# Tuning a nanobody against an IPT/TIG domain-containing protein

The starting design is a nanobody that sits across strands and nearby loops of its target, an IPT/TIG domain-containing protein from a Deltaproteobacteria bacterium. Nothing here is measured in a lab: all structures and outcomes come from computation.

Target sequence: MIRAGVSAMLGIASVTLASCTDDGGPRLHAATPASSVAGGMTVLTGTRLCGESGNCATAGGAVRIGLDDAVQANITMYSDTSAEIRIPTVTPVGPTSIVLTVNEKASNTLAFEILPP

Starting design: QVQLVESGGGLVQAGGSLRLSCAASRRTDGIQEMAWFRQAPGKEREFVAKINWIEGETTYGDSVKGRFTISRDKGKNTVYLQMDSLKPEDTAVYYCAARPVVRESNSEEQYPYWGQGTQVTVSS

Numbering runs sequentially along each chain, not by an antibody scheme. In CDR1, the binder's Arg27 hydrogen-bonds to target Asn103, while its Gln32 lies against target Asn74 and Ile75 and bonds to the latter's backbone. In CDR2, Asn52 hydrogen-bonds to target Asn74, and Ile54 rests on target Gln72 and Asn74. In CDR3, Val101 meets target Tyr78, Val102 pairs backbones with target Ile75, and Tyr113 reaches target Ala57 and Thr58.

All mutations are in the binder. Each mutant is made from and compared with the working design, the best so far, which changes only when a mutant improves on it.

## Asn52Tyr + Pro112Leu

Asn52 in CDR2 hydrogen-bonds to target Asn74, and Pro112 in CDR3 grazes target Ala57. What do larger side chains do here?

They are expected to hurt badly, leaving no reliable binding pose. Tyrosine may not fit where the small amide does, though either mutation could be responsible.

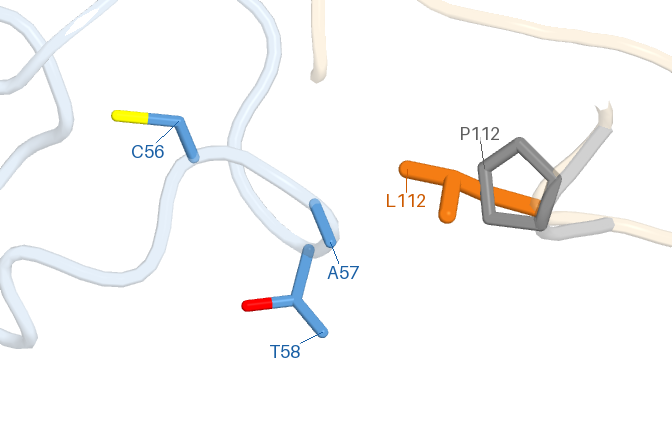
Pro112Leu is overlaid on the earlier pose near target Cys56, Ala57 and Thr58, with the old side chain gray, the new one orange and target residues blue. In every panel, a dashed line is a polar contact in that particular model; the description keeps to bonds found in a majority of the models.

## Glu55Arg + Val101Gly

Glu55 in CDR2 brushes target Asn74, Arg86 and Pro88, while Val101 leans on target Tyr78. What follows from reversing one's charge and removing the other's side chain?

This is expected to hurt severely, and the mutant finds no settled position. Arginine could repel target Arg86, and glycine gives up hydrophobic packing.

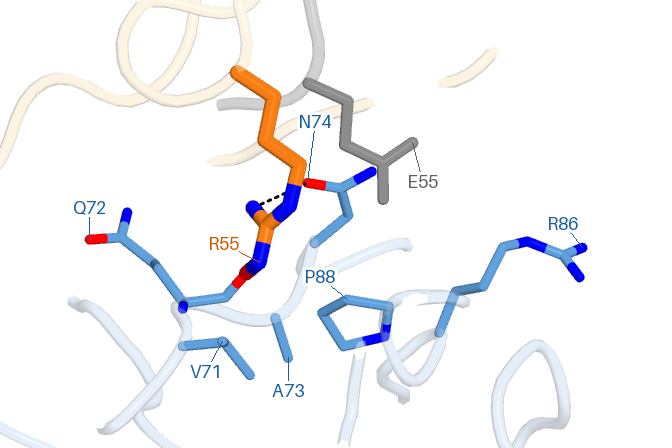
Glu55Arg is shown with target Gln72, Asn74, Arg86 and Pro88.

## Asp29Ser + Val101Ser

Asp29 in CDR1 lightly touches target Gly61, Ala62 and Gln72, and Val101 rests on target Tyr78. How do two serines fare?

The pair is expected to hurt greatly, with no dependable pose. Serine may be too small and polar to replace valine against an aromatic ring, but its share is unknown.

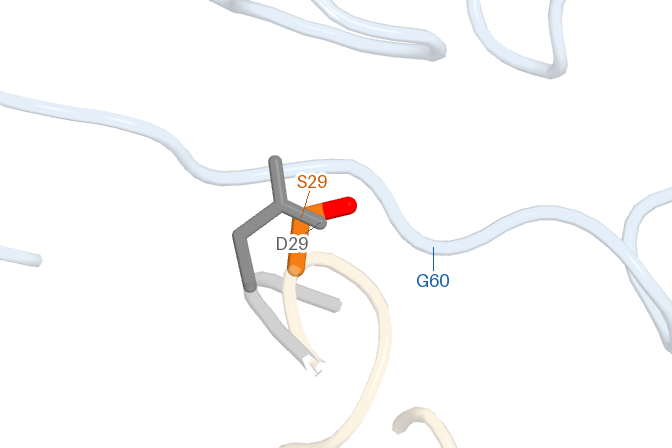
Asp29Ser is overlaid on the earlier pose near target Gly60.

## Ile54Phe + Pro100Glu

Ile54 lies against target Gln72 and Asn74. Pro100 in CDR3 skims target Cys56, Ala57, Gly60, Ile75 and Tyr78. How does the interface take a ring and an acid?

Together they are expected to hurt badly, and the placement becomes uncertain. Phenylalanine may crowd the strand, or glutamate may bury an unpaired charge.

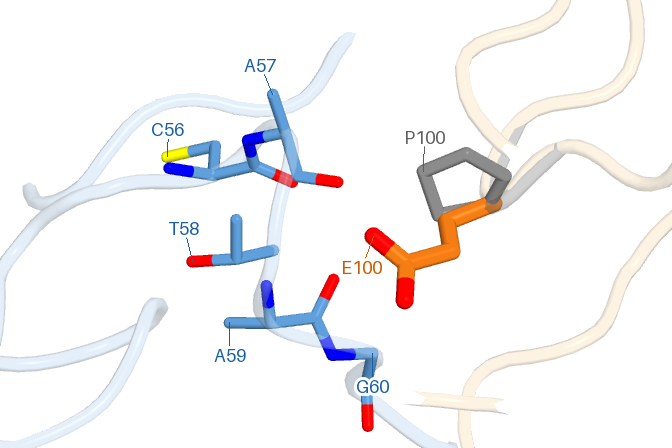
Pro100Glu is overlaid on the earlier pose beside target Cys56 through Gly60.

## Gly30Ser + Gln110Pro

Gly30 in CDR1 grazes target Gly60 and Gly61, while Gln110 in CDR3 has no lasting target contact. What happens when both backbones become more restricted?

The mutant is expected to hurt the interface severely, and no clear pose emerges. The old contacts explain little, so altered loop shapes are one possibility.

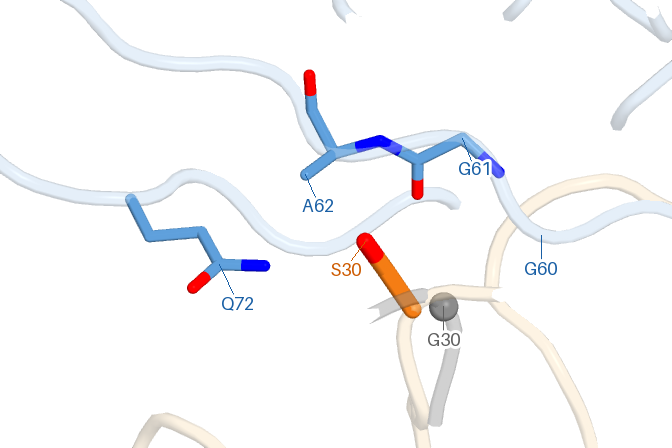
Gly30Ser is overlaid on the earlier pose near target Gly60, Gly61, Ala62 and Gln72.

## Gly30Tyr + Tyr113Glu

Gly30 sits by the target's two loop glycines. Tyr113 in CDR3 covers target Thr58 and hydrogen-bonds to the backbone of target Ala57. What does adding one ring and removing another do?

It is expected to hurt a great deal, leaving no trustworthy pose. Position 30 may lack room, and glutamate cannot offer Thr58 a flat face.

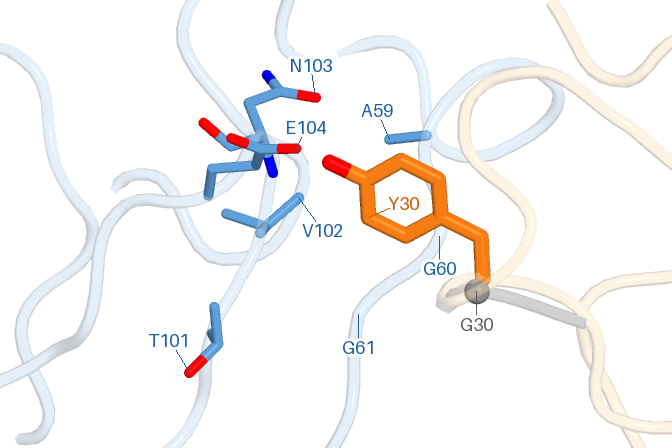
Gly30Tyr is overlaid on the earlier pose near target Ala59 through Gly61 and Thr101 through Glu104.

## Glu55Asp + Pro100Gly

Glu55 lies near target Arg86, and Pro100 brushes the target's Cys56 loop. What comes of trimming both?

Trimming is expected to hurt badly, and the nanobody has no convincing placement. Aspartate keeps the charge with less reach, while glycine may loosen CDR3; either could matter.

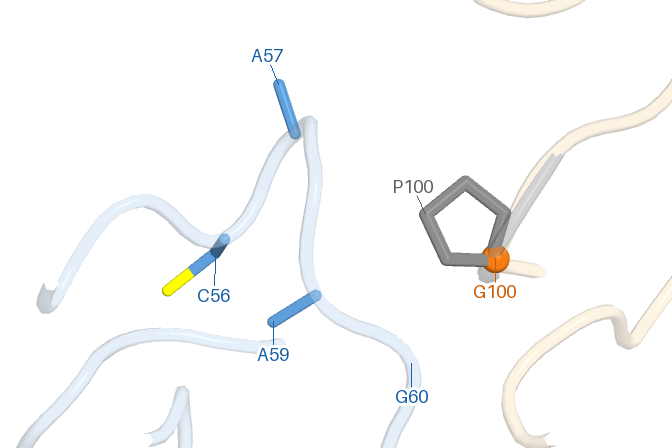
Pro100Gly is overlaid on the earlier pose near target Cys56, Ala57, Ala59 and Gly60.

## Tyr113Phe

Tyr113 rests on target Thr58 and bonds to the backbone of target Ala57. What does deleting its hydroxyl do?

The deletion is expected to help, and this mutant becomes the working design. Phe113 loses the hydrogen bond but still covers Thr58. The ring seems to be the useful part, and the hydroxyl's bond may not repay the cost of shedding water.

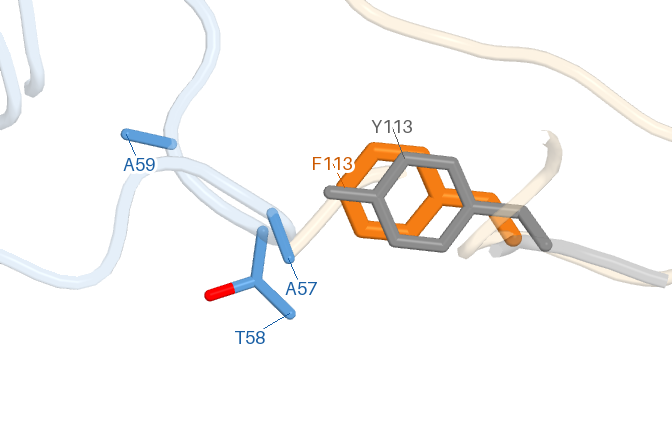
Tyr113Phe is shown with target Ala57, Thr58 and Ala59.

## Asp29Leu + Pro100Asn

Asp29 now makes a backbone hydrogen bond to target Gln72, while Pro100 only skims the target's Cys56 loop, Ile75 and Tyr78. How do leucine and asparagine compare?

They are expected to help, and both join the working design. Leu29 merely brushes target Gly60, Gly61, Ala62 and Thr101, but Asn100 hydrogen-bonds to the backbones of target Cys56, Ala57 and Ala59. A compact amide suits exposed loop backbone, which plausibly explains the gain, although neither mutation is tested alone.

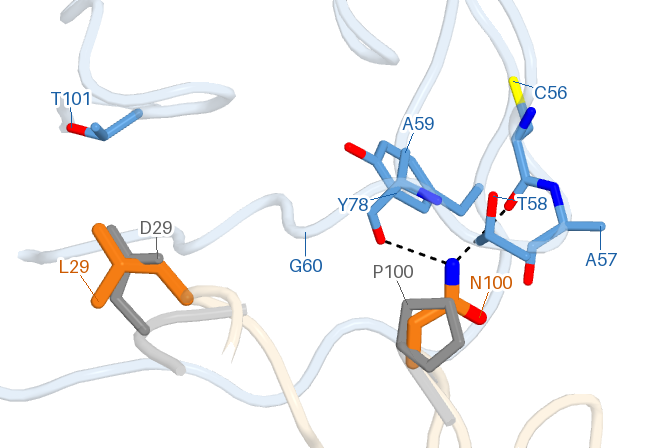
Pro100Asn and Asp29Leu are shown with target Cys56 through Gly60, Tyr78 and Thr101.

## Leu29Ala + Val101Glu

Leu29 grazes the target around Gly60, and Val101 lies on target Tyr78. What do a smaller side chain and a new charge bring?

This combination is expected to hurt severely, with no reliable pose. Glutamate probably suits the hydrophobic contact poorly, though alanine may contribute.

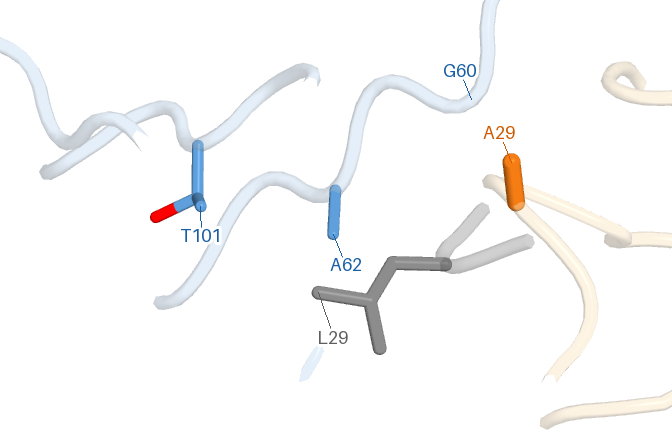
Leu29Ala is overlaid on the earlier pose near target Gly60, Ala62 and Thr101.

## Asn100Lys + Phe113Tyr

Asn100 bonds to the target's loop backbone, and Phe113 covers target Thr58. What happens with lysine and a restored hydroxyl?

The two are expected to hurt greatly, and the pose becomes unreliable. Tyr113 has already supported a pose, so the long, charged lysine is the likelier cause.

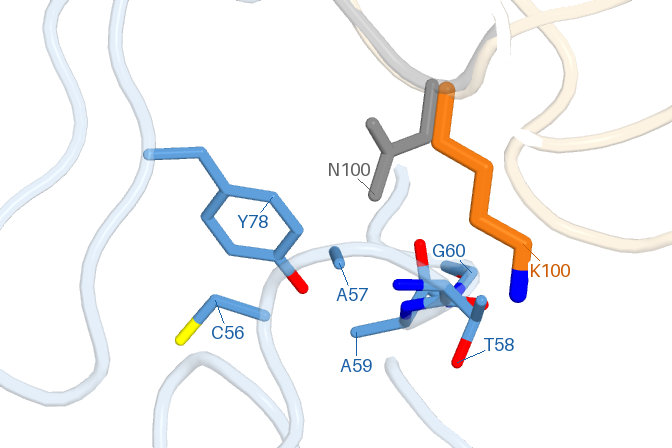
Asn100Lys is overlaid on the earlier pose beside target Cys56 through Gly60 and Tyr78.

## Val101Leu + Val102Tyr

Val101 meets target Tyr78, while Val102 lies on target Asn74 and pairs backbones with target Ile75. How does extra bulk affect this stretch of CDR3?

It is expected to hurt. Leu101 reaches target Ile75, Met77 and Tyr78, and Tyr102 keeps the valine's contacts while adding target Arg86. Binder Glu57 also gains a salt bridge to Arg86. These added contacts do not explain the decline, though valine's preference for extended backbone might.

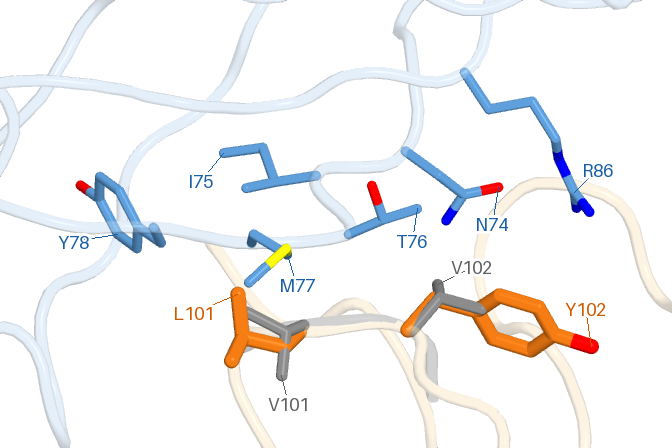
Val102Tyr and Val101Leu are shown with target Asn74 through Tyr78 and Arg86.

## Leu29Asp + Asn100Lys

Leu29 touches the target lightly, while Asn100 bonds to target Cys56, Ala57 and Ala59. What do charges at both positions do?

They are expected to hurt badly, giving no dependable placement. Asp29 is compatible with earlier poses, so suspicion again falls on lysine.

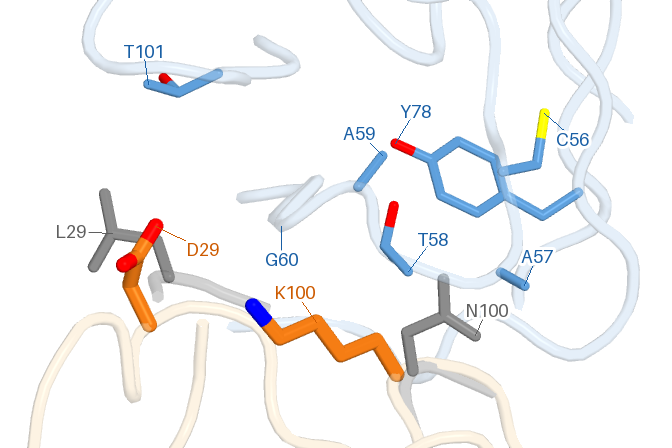
Asn100Lys and Leu29Asp are shown with target Cys56 through Gly60, Tyr78 and Thr101.

## Leu29Asp + Asn100Leu

Leu29 brushes the target's loop and Asn100 bonds to its backbone. What if aspartate is paired with an uncharged residue at 100?

This too is expected to hurt severely, with no settled pose. Leucine resembles asparagine in shape, but its side chain cannot hydrogen-bond, and it lacks the original proline's rigidity. Asp29 may share the blame.

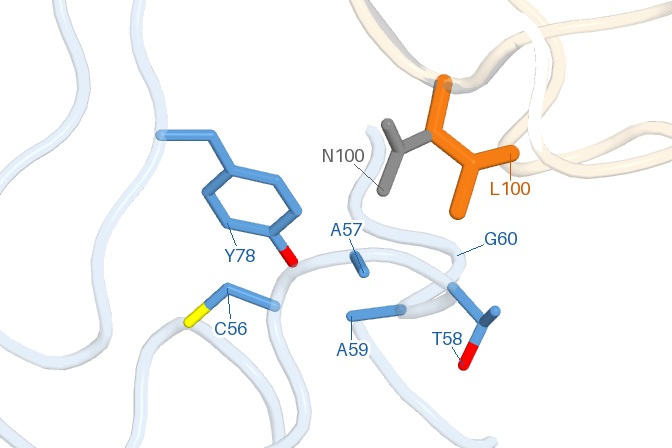
Asn100Leu is overlaid on the earlier pose beside target Cys56 through Gly60 and Tyr78.

## Gly30Val

Gly30 grazes target Gly60, Gly61 and Ala62. What does a branched side chain do there?

On its own, valine is expected to hurt. It gains packing against Ala62, but perhaps strains a CDR1 shape that glycine allows. That would also fit the serine and tyrosine mutants.

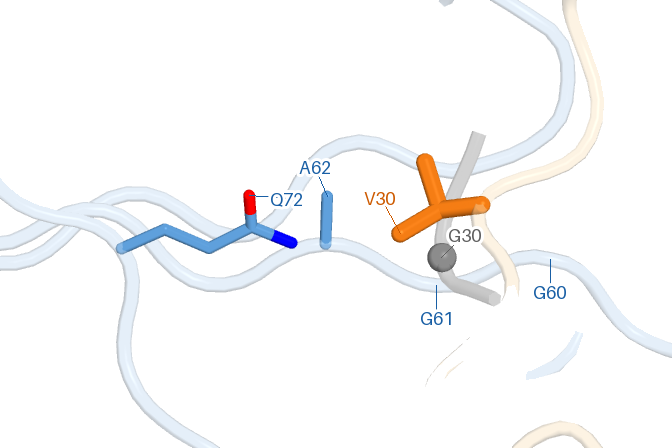
Gly30Val is shown with target Gly60, Gly61, Ala62 and Gln72.

## Ile31Leu + Pro112Ala

Ile31 in CDR1 has no consistent target contact, and Pro112 skims target Ala57 and Thr58. How do these peripheral mutations play out?

The pair is expected to help and enters the working design. Leu31 brushes target Gln72, Ala112 grazes target Ala57, and binder Asn100 now rests against target Tyr78. The loops may settle better, but neither mutation can be credited alone.

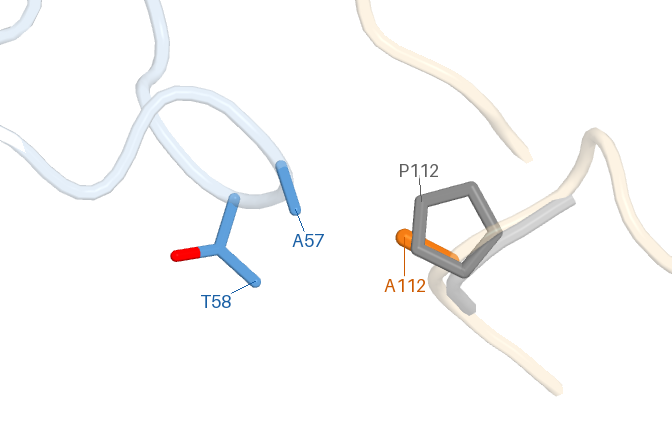
Pro112Ala is shown with target Ala57 and Thr58.

## Glu55Thr

Glu55 only brushes target Asn74, Arg86 and Pro88. What does a short, neutral replacement do?

This single mutation is expected to hurt greatly, leaving no credible pose. Such light contacts hardly explain it. A negative charge with enough reach toward Arg86 may matter, consistent with the arginine and aspartate mutants.

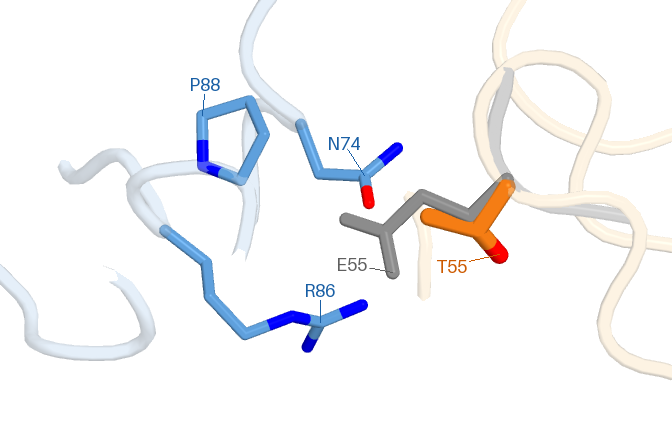
Glu55Thr is overlaid on the earlier pose near target Asn74, Arg86 and Pro88.

## Asn52Tyr

Asn52 hydrogen-bonds to target Asn74. How does tyrosine fare there by itself?

It is expected to hurt badly. Tyr52 loses that bond and only grazes target Arg86, while binder Gln32 loses both its hydrogen bond and its packing with Asn74. The ring seems to disrupt a shared polar network, which could also account for the result of Asn52Tyr + Pro112Leu.

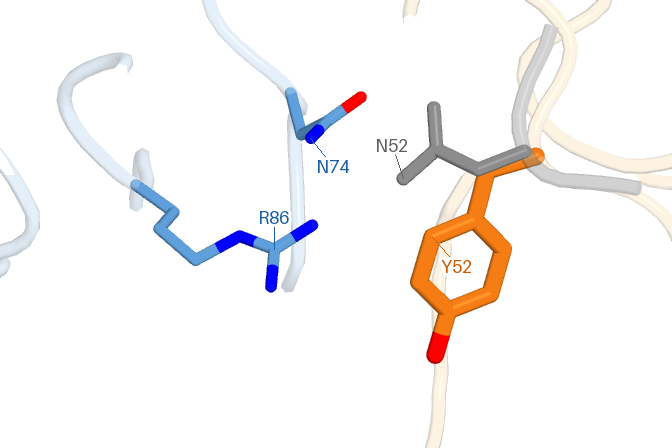
Asn52Tyr is shown with target Asn74 and Arg86.

## What this target wants

The best design overall carries Asp29Leu + Ile31Leu + Pro100Asn + Pro112Ala + Tyr113Phe. Its interface is confidently modelled and predicted to be far better than the starting one.

Final design: QVQLVESGGGLVQAGGSLRLSCAASRRTLGLQEMAWFRQAPGKEREFVAKINWIEGETTYGDSVKGRFTISRDKGKNTVYLQMDSLKPEDTAVYYCAARNVVRESNSEEQYAFWGQGTQVTVSS

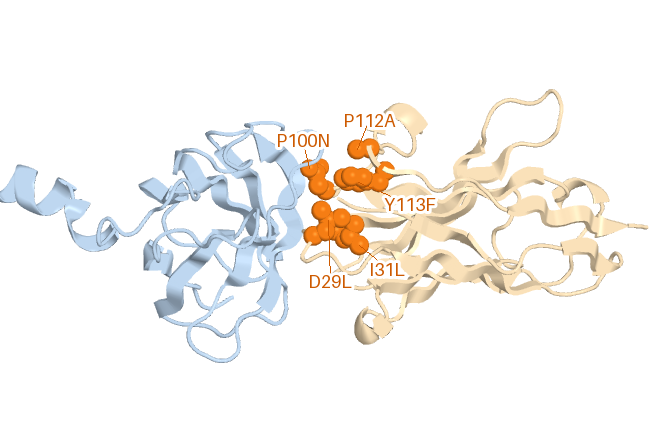
The whole final complex is shown with the target pale blue, the binder pale orange and side chains that differ from the start as orange spheres.

The predictions favor a binder centered on target Asn74 and Ile75. Binder Gln32 and Asn52 supply amides that hydrogen-bond to Asn74, and Ile54 and Val102 lie against it. Gln32 and Val102 also bond to the backbone of Ile75, whose side chain Val101 now meets. Compact, branched hydrophobic residues appear to suit positions 54, 101 and 102, although their replacements are only tested in pairs.

At the target's loop, the predictions favor a small amide at binder position 100, bonding to the backbones of Cys56 and Ala59 and resting on Tyr78, with phenylalanine at 113 covering Thr58. They also favor keeping Gly30 and Glu55 despite their light contacts. Leu29, Leu31 and Ala112 come with improvements, but their individual worth is unknown.

The clearest things to avoid are tyrosine at 52, valine at 30 and threonine at 55. Paired mutations also caution against charged residues, leucine or glycine at 100, and glycine or polar residues at 101. In these models, added contacts alone do not make a better design.